Scientist: Which surface of the bacterial transcription elongation factor GreB does this 90-residue minibinder cover?

Target: MSKNNYTTRKGFDRYRDELNQLVKIERPEMTKTVAWAASLGDRSENADYKYGKKRLREIDKRIRFLTARIEDAVVVEPREIESDKIQFGATVTTEDEDGNTKKYSIVGVDETNPSQGLISWRSPIGKSLLGKEEGDLVIIRTPNGEKELEIIEIEYIDI

Starting binder: SLEGMSAEELLARIDELRREAAEARRRGDYERYREAAEEAMRAVLRLGIKIGYKELPDIAGMKQKIDNPEVLDRIFDELVEAYREFIRSQ

Modelled complex:
């Protein structure tokens, strides 16, 4: 069991909202559909019954996943952090050797979005950035080889 | 394992874990206190899910109260009473 499932407040709230939707709305509605289909007699030949049971299994699997994530979550609000060092929830501006800048926000494993710069704290890039300060140099490995980045700015802002 | 427990079994487990947490705190066993309190939080979450309660408990907020057992106990009391009332109304 992981003890350090860091999650932003937004990521945690999305999971909580999804779990509420499944528990309060989707599962009860599908349970009713399955009960109706079961009343029609031959369950093995009823497509609505077969589909409904499959969907209930999928819903239950998702509920178990979300429940576990919520139970283990360590919720972090990035805007509340005051630090000179990069930690979970930081938004980091880097500059490569060619002068190109890029922003990375360090988020939970379930919150990544590479096109928006949202990287996991457990990723190689995330690990390379953690603990660094403005002015530090880090070397990251990319598909195109090693790249040297300078830490230009560290912000704790709403992600 | 909390998976597979009925609502009544979960209620009993919550009571058991809360008593265990209180006893561990009285003897200064803070490691056992944290374990029992966090397991009670998991049981409360699973109970809320099982009975379809209108709001899931704020487990993250409860973890932040773990070093304030009086506040945490009030939160548990309120949740358990709300859950028992909800179950009776079904």
């Amino acid at each position: 069991m992981s003890k350090n499932n860091y999650t932003t407040r937004k990521g945690f709230d999305r999971y909580r909202d999804e779990l509420n939707q499944l528990v309060k709305i989707e599962r009860p509605e599908m349970t009713k559909t399955v009960a109706w289909a079961a009343s029609l007699g031959d369950r093995s030949e009823n497509a609505d019954y077969k589909y409904g049971k499959k969907r209930l299994r999928e819903i239950d699997k998702r509920i178990r996943f979300l429940t576990a994530r919520i139970e283990d979550a360590v919720v972090v609000e990035p805007r509340e952090i005051e630090s000179d060092k990069i930690q979970f929830g930081a938004t980091v501006t880097t500059e490569d050797e060619d002068g190109n800048t890029k922003k990375y926000s360090i988020v939970g494993v379930d919150e990544t979005n590479p096109s928006q710069g949202l990287i996991s704290w457990r990723s190689p890039i995330g690990k390379s950035l953690l603990g660094k300060e403005e002015g530090d140099l880090v070397i990251i490995r990319t598909p195109n080889g090693e790249k040297e980045l300078e830490i230009i700015e560290i912000e704790y802002i709403d992600i | 394992s909390l998976e597979g427990m009925s609502a009544e079994e979960l209620l009993a487990r919550i009571d058991e874990l809360r008593r265990e947490a209180a006893e561990a705190r009285r003897r200064g066993d803070y490691e056992r206190y944290r374990e029992a309190a966090e397991e009670a939080m998991r049981a409360v979450l699973r109970l809320g899910i099982k009975i379809g309660y209108k709001e899931l408990p704020d487990i993250a907020g409860m973890k932040q109260k773990i070093d304030n057992p009086e506040v945490l106990d009030r939160i548990f009391d309120e949740l358990v009473e709300a859950y028992r009332e909800f179950i009776r109304s079904q």

Colleague: A mostly helical face, where the target's hydrophobic F12, L19 and I70 lie among polar R9, R16, N20, K24, T67 and E71. The binder meets it with helices 2 and 3 and their connecting loop. All structures and binding outcomes here are computed, not measured.

Scientist: The binder's loop residue K54 hydrogen-bonds through its backbone to target K24. Does K54→G give GreB a stronger partner?

Colleague: Yes, a far stronger one is predicted, and it becomes the working design. G54 keeps that bond. Binder I59 gains packing against target I70 and E71, while binder L45 loses target I70 and binder A60 loses target V75. Glycine may allow a backbone bend that seats the helices better.

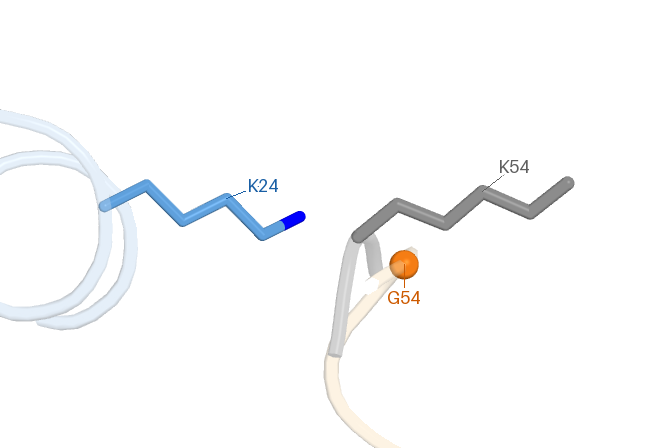
K54→G beside target K24, with the old side chain gray, the new residue orange and the target blue. Dashes in these pictures mark polar contacts in a single prediction; the text follows the consensus of the predictions, so the two can differ.

Scientist: In helix 2, binder I49 touches target L19, V23 and T67; in helix 3, A60 touches target F12. With I49→R and A60→L, do we lose affinity?

Colleague: Yes, predicted affinity falls sharply. No reliable binding arrangement emerges. Arginine may bury a charge among hydrophobic residues, or leucine may crowd F12.

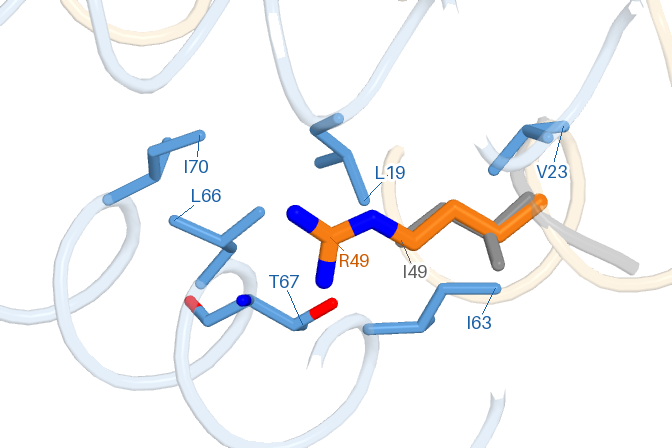
I49→R laid onto the earlier pose, near target L19, V23 and T67.

Scientist: How does G54→Y, at the binder's backbone bond to target K24, rank against the working design?

Colleague: Far below it in predicted binding. Its placement becomes uncertain, consistent with the loop needing glycine's flexibility or small size.

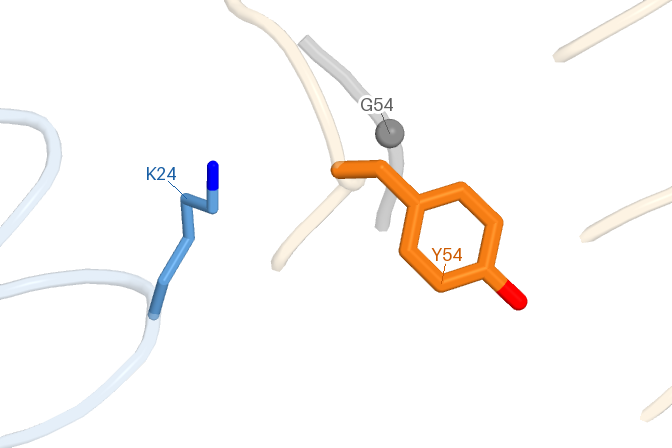
G54→Y beside target K24.

Scientist: The binder's loop residue D58 grazes target F12 and R16, and K63 in helix 3 hydrogen-bonds to target E71's backbone. Do D58→Q and K63→M make a stronger partner?

Colleague: No, a much weaker one is expected, with no dependable fit. Methionine cannot donate lysine's side-chain hydrogen bond, though removing a negative charge near R16 could also matter.

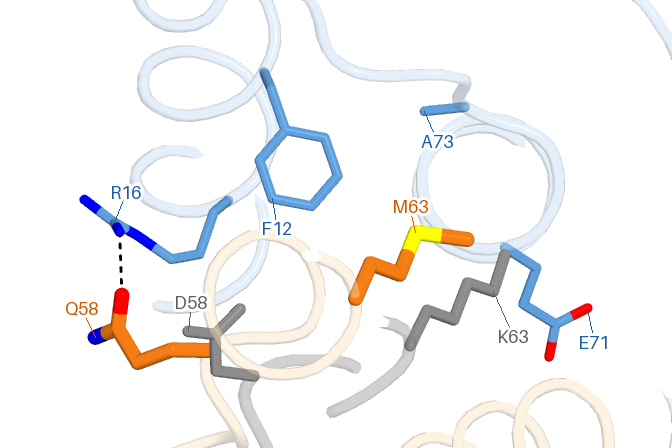
D58→Q and K63→M with target F12, R16, E71 and A73.

Scientist: Binder L45, in helix 2, brushes target T67, I70 and E71, while I49 rests against target L19, V23 and T67. Do L45→R and I49→Y cost affinity?

Colleague: Yes, the computed loss is large. The mutant has no convincing position on GreB. Added charge, aromatic bulk or both probably disrupt the hydrophobic packing.

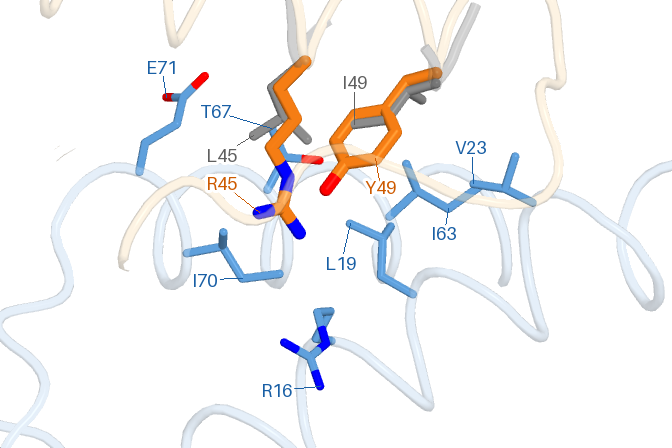
L45→R and I49→Y overlaid on the earlier pose, near target L19, T67 and I70.

Scientist: Binder R42, in helix 2, lies against target E71, and G54 bonds to target K24. Where does the mutant with R42→K and G54→K rank?

Colleague: Far below the working design, by prediction. Yet both contacts survive, K42 adds a salt bridge to target D72, and binder L45 gains packing against target E71. The contacts don't explain the drop, but the earlier single edit at 54 points to losing glycine.

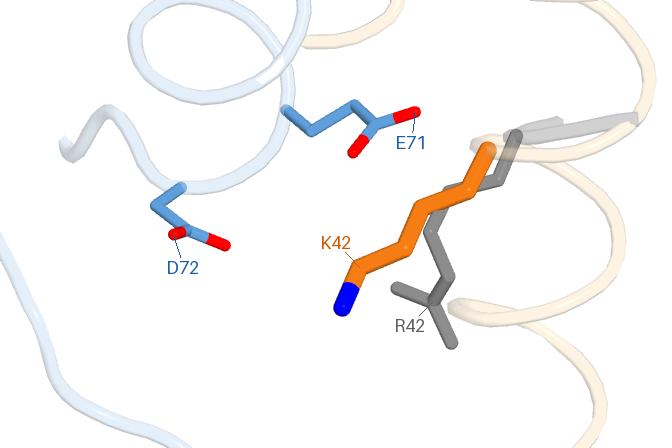
R42→K with target E71 and D72.

Scientist: The binder's loop residue L56 sits against target L19 and N20. Does L56→R, together with R42→K beside target E71, make a stronger partner?

Colleague: No, a far weaker one is predicted, without a clear docking position. Arginine at 56 may suit neither the greasy L19 nor the target's nearby positive R16, though its effect isn't isolated.

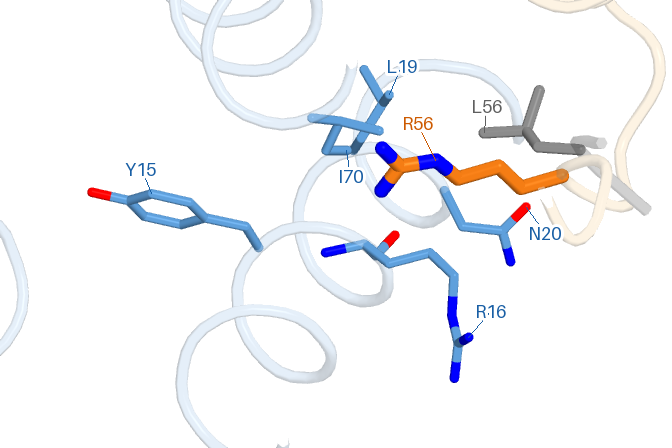
L56→R placed on the earlier pose, near target R16, L19 and N20.

Scientist: Binder R42 contacts target E71, and binder A60 contacts target F12. If we make R42→N and A60→M, do we lose affinity?

Colleague: Yes, modelled affinity drops steeply. N42 still touches E71, M60 reaches target R9, F12 and V75, and binder L45 gains target I70. However, binder G54 and K63 lose their hydrogen bonds, and binder I59 leaves E71. The longer methionine may wedge the binder out of position.

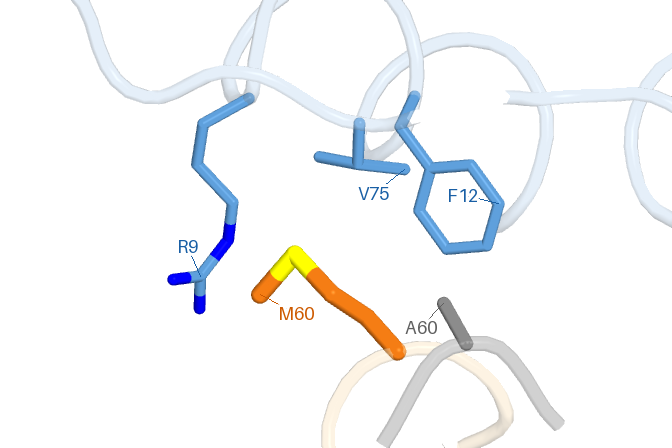
A60→M with target R9, F12 and V75.

Scientist: Binder L56 meets target L19 and N20, and I59 in helix 3 meets target I70 and E71. How does the mutant with L56→V and I59→V rank?

Colleague: Above the working design in predicted binding, so both edits carry forward. V56 keeps its packing and adds backbone hydrogen bonds to target R16 and N20, while V59 retains only I70. Binder E55 gains a hydrogen bond to N20, and binder L45 settles against I70 and E71. Shorter side chains may let the loop approach more closely.

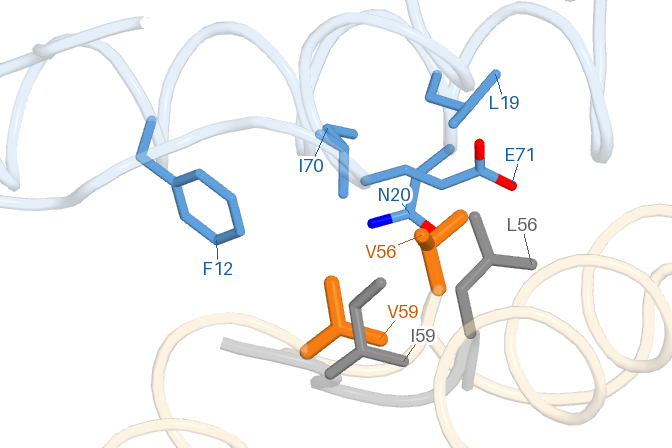
L56→V and I59→V with target L19, N20, I70 and E71.

Scientist: Given those contacts of binder L45 and V56, do L45→T and V56→R give GreB a stronger partner?

Colleague: No, a much weaker one by computation. No trustworthy complex appears. Threonine offers less hydrophobic surface, and arginine may push the loop away from its hydrogen-bond partners.

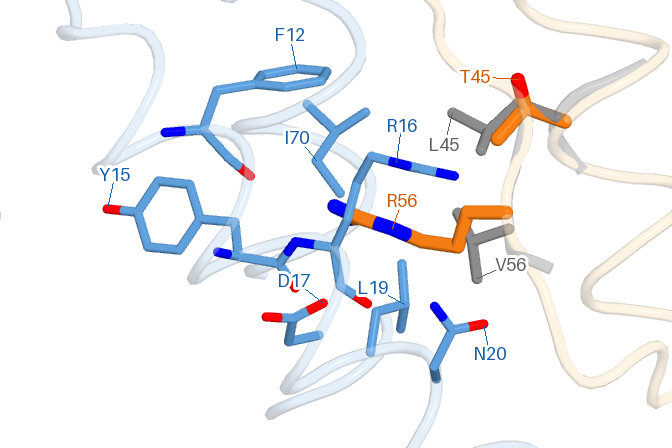
L45→T and V56→R superimposed on the earlier pose, near target R16, L19, N20 and I70.

Scientist: Binder R42 and L45 both touch target E71, with L45 also against target I70. Do we lose affinity with R42→H and L45→W?

Colleague: Yes, a large fall is predicted, and the binding geometry is unresolved. Tryptophan may be too bulky here, and histidine lacks arginine's reach.

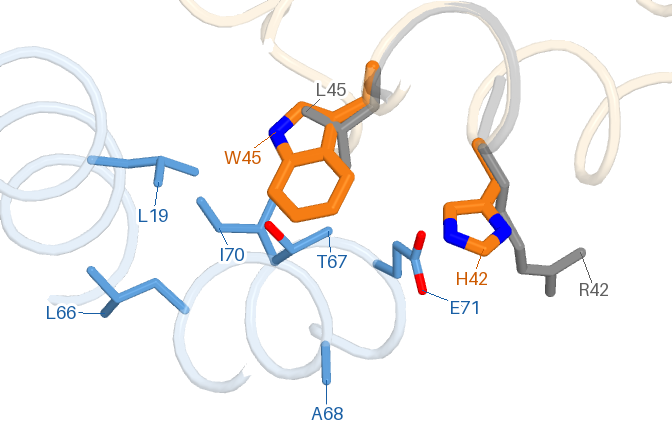
R42→H and L45→W laid onto the earlier pose, near target T67, I70 and E71.

Scientist: In helix 2, binder R46 forms a salt bridge with target E71, which binder R42 also touches. Where do R42→H and R46→N place a mutant?

Colleague: Far below the working design in expected binding. It finds no assured placement, plausibly because acidic E71 loses these positive neighbours.

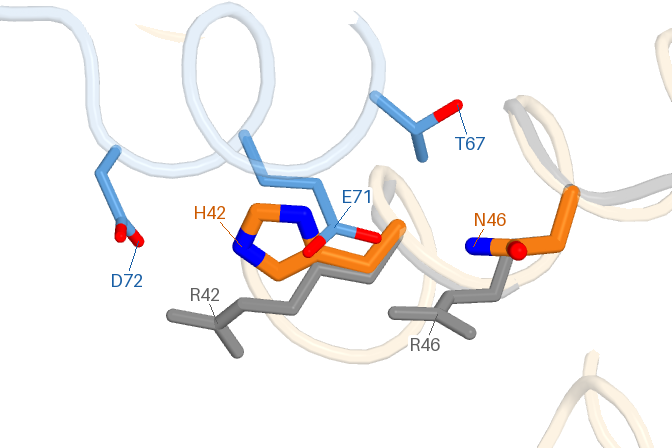
R42→H and R46→N overlaid on the earlier pose, near target T67, E71 and D72.

Scientist: Binder V56 engages target R16, L19 and N20, while binder D58 now salt-bridges to target R9 and leans on R16. Do V56→Q and D58→Y make a stronger partner?

Colleague: No, the prediction is a far weaker one, with an uncertain fit. Tyrosine cannot keep the salt bridge, and polar glutamine may cover L19 poorly.

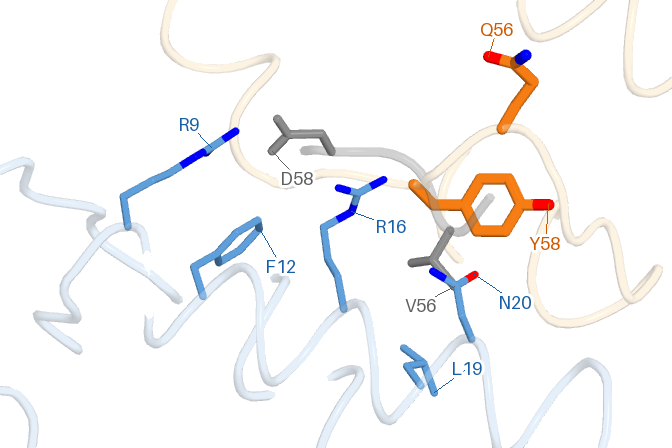
V56→Q and D58→Y placed on the earlier pose, near target R9, R16, L19 and N20.

Scientist: Binder R42 rests against target E71, and binder K63 bonds to its backbone. Do R42→K and K63→T cost affinity?

Colleague: Yes, predicted affinity falls. K42 still touches E71 and binder L45 gains target T67, but T63 makes no lasting contact, and binder E55 loses its hydrogen bond to target N20 and salt bridge to target K24. Threonine is probably too short to replace lysine, though either edit could contribute.

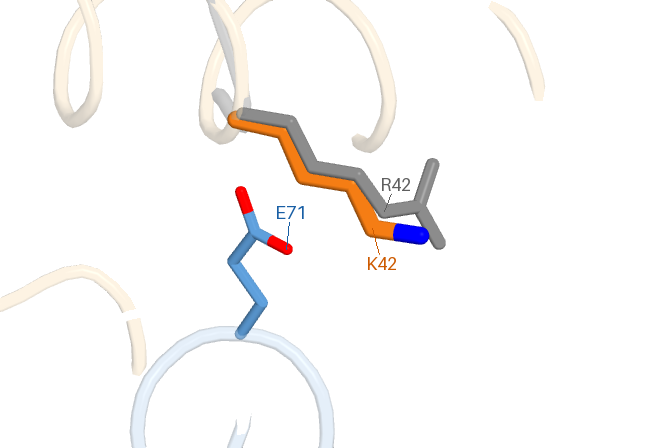
R42→K beside target E71.

Scientist: Binder I49 covers target L19 and T67, and binder V56 meets target R16, L19 and N20. How does the mutant with I49→H and V56→T rank?

Colleague: Far below the working design in modelled binding, with no reliable orientation. Both edits put polar groups around L19, which likely prefers hydrocarbon neighbours.

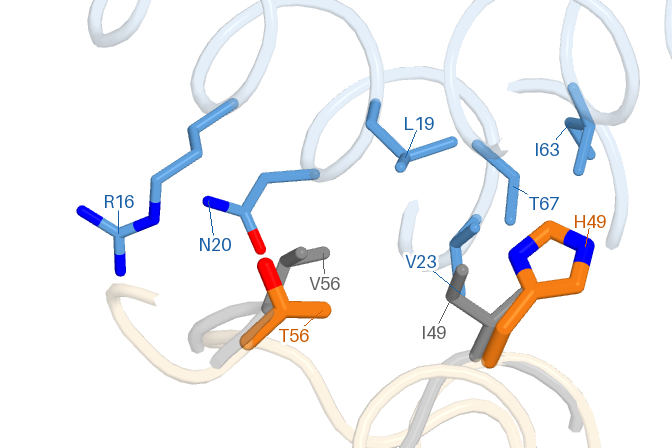
I49→H and V56→T superimposed on the earlier pose, near target L19, N20 and T67.

Scientist: Binder R46 pairs with target E71, and binder D58 with target R9. Do R46→K and D58→Q give GreB a stronger partner?

Colleague: No, a much weaker one is predicted. Where it sits is unclear. Glutamine removes the charge facing R9, and lysine, although positive, may not reproduce arginine's bonding geometry.

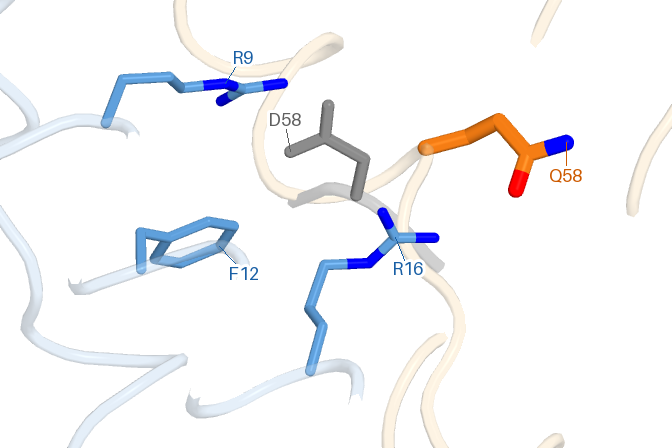
D58→Q laid onto the earlier pose, near target R9, F12 and R16.

Scientist: In helix 3, binder V59 contacts target I70, and binder G61 only skims target R9. With V59→I and G61→A, do we lose affinity?

Colleague: No, we gain predicted affinity, and both edits enter the working design. Their contacts stay much the same, while binder D58 moves near the like-charged target D13, so contacts don't explain the gain. Alanine may steady the helix, or isoleucine may fill the space better.

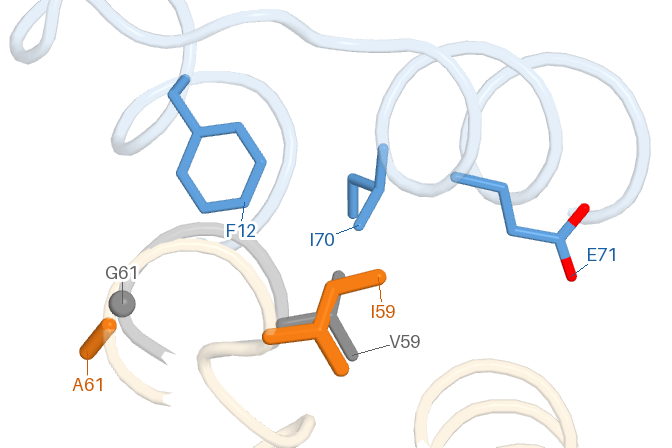
V59→I and G61→A with target F12, I70 and E71.

Scientist: Which design is best overall?

Colleague: That one, predicted to bind far better than the start. It carries K54→G, L56→V and G61→A, with position 59 back to isoleucine.

Its sequence is: SLEGMSAEELLARIDELRREAAEARRRGDYERYREAAEEAMRAVLRLGIKIGYGEVPDIAAMKQKIDNPEVLDRIFDELVEAYREFIRSQ

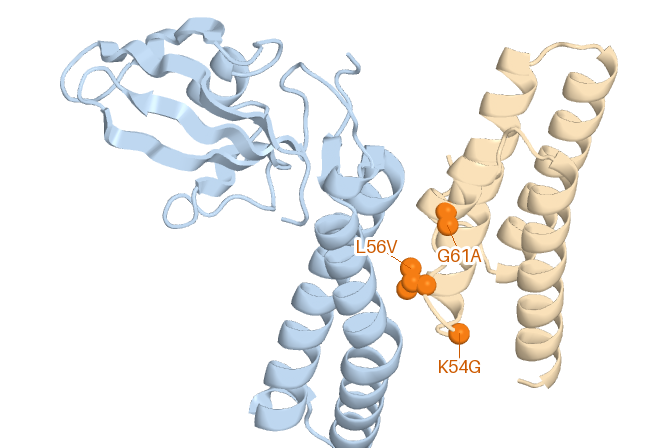
The final complex, with the target pale blue, the binder pale orange and side chains that differ from the start as orange spheres.

Scientist: What does this target want from a binder?

Colleague: The predictions favor an aliphatic core: binder L45 and I59 against target I70, binder I49 and a compact V56 against target L19, and a small A60 against target F12 and V75. Around it they favor complementary charges, with binder R42 and R46 at target E71, binder E55 at target K24, and binder D58 at target R9. They also favor glycine at binder position 54 and accommodate alanine at 61. Binder K63 seems worth keeping, although it is not among the final design's main contacts.

They argue against charged, polar or bulky replacements in the core, and against removing the salt bridges. Only position 54 is edited alone, so the other preferences are inferences from paired edits.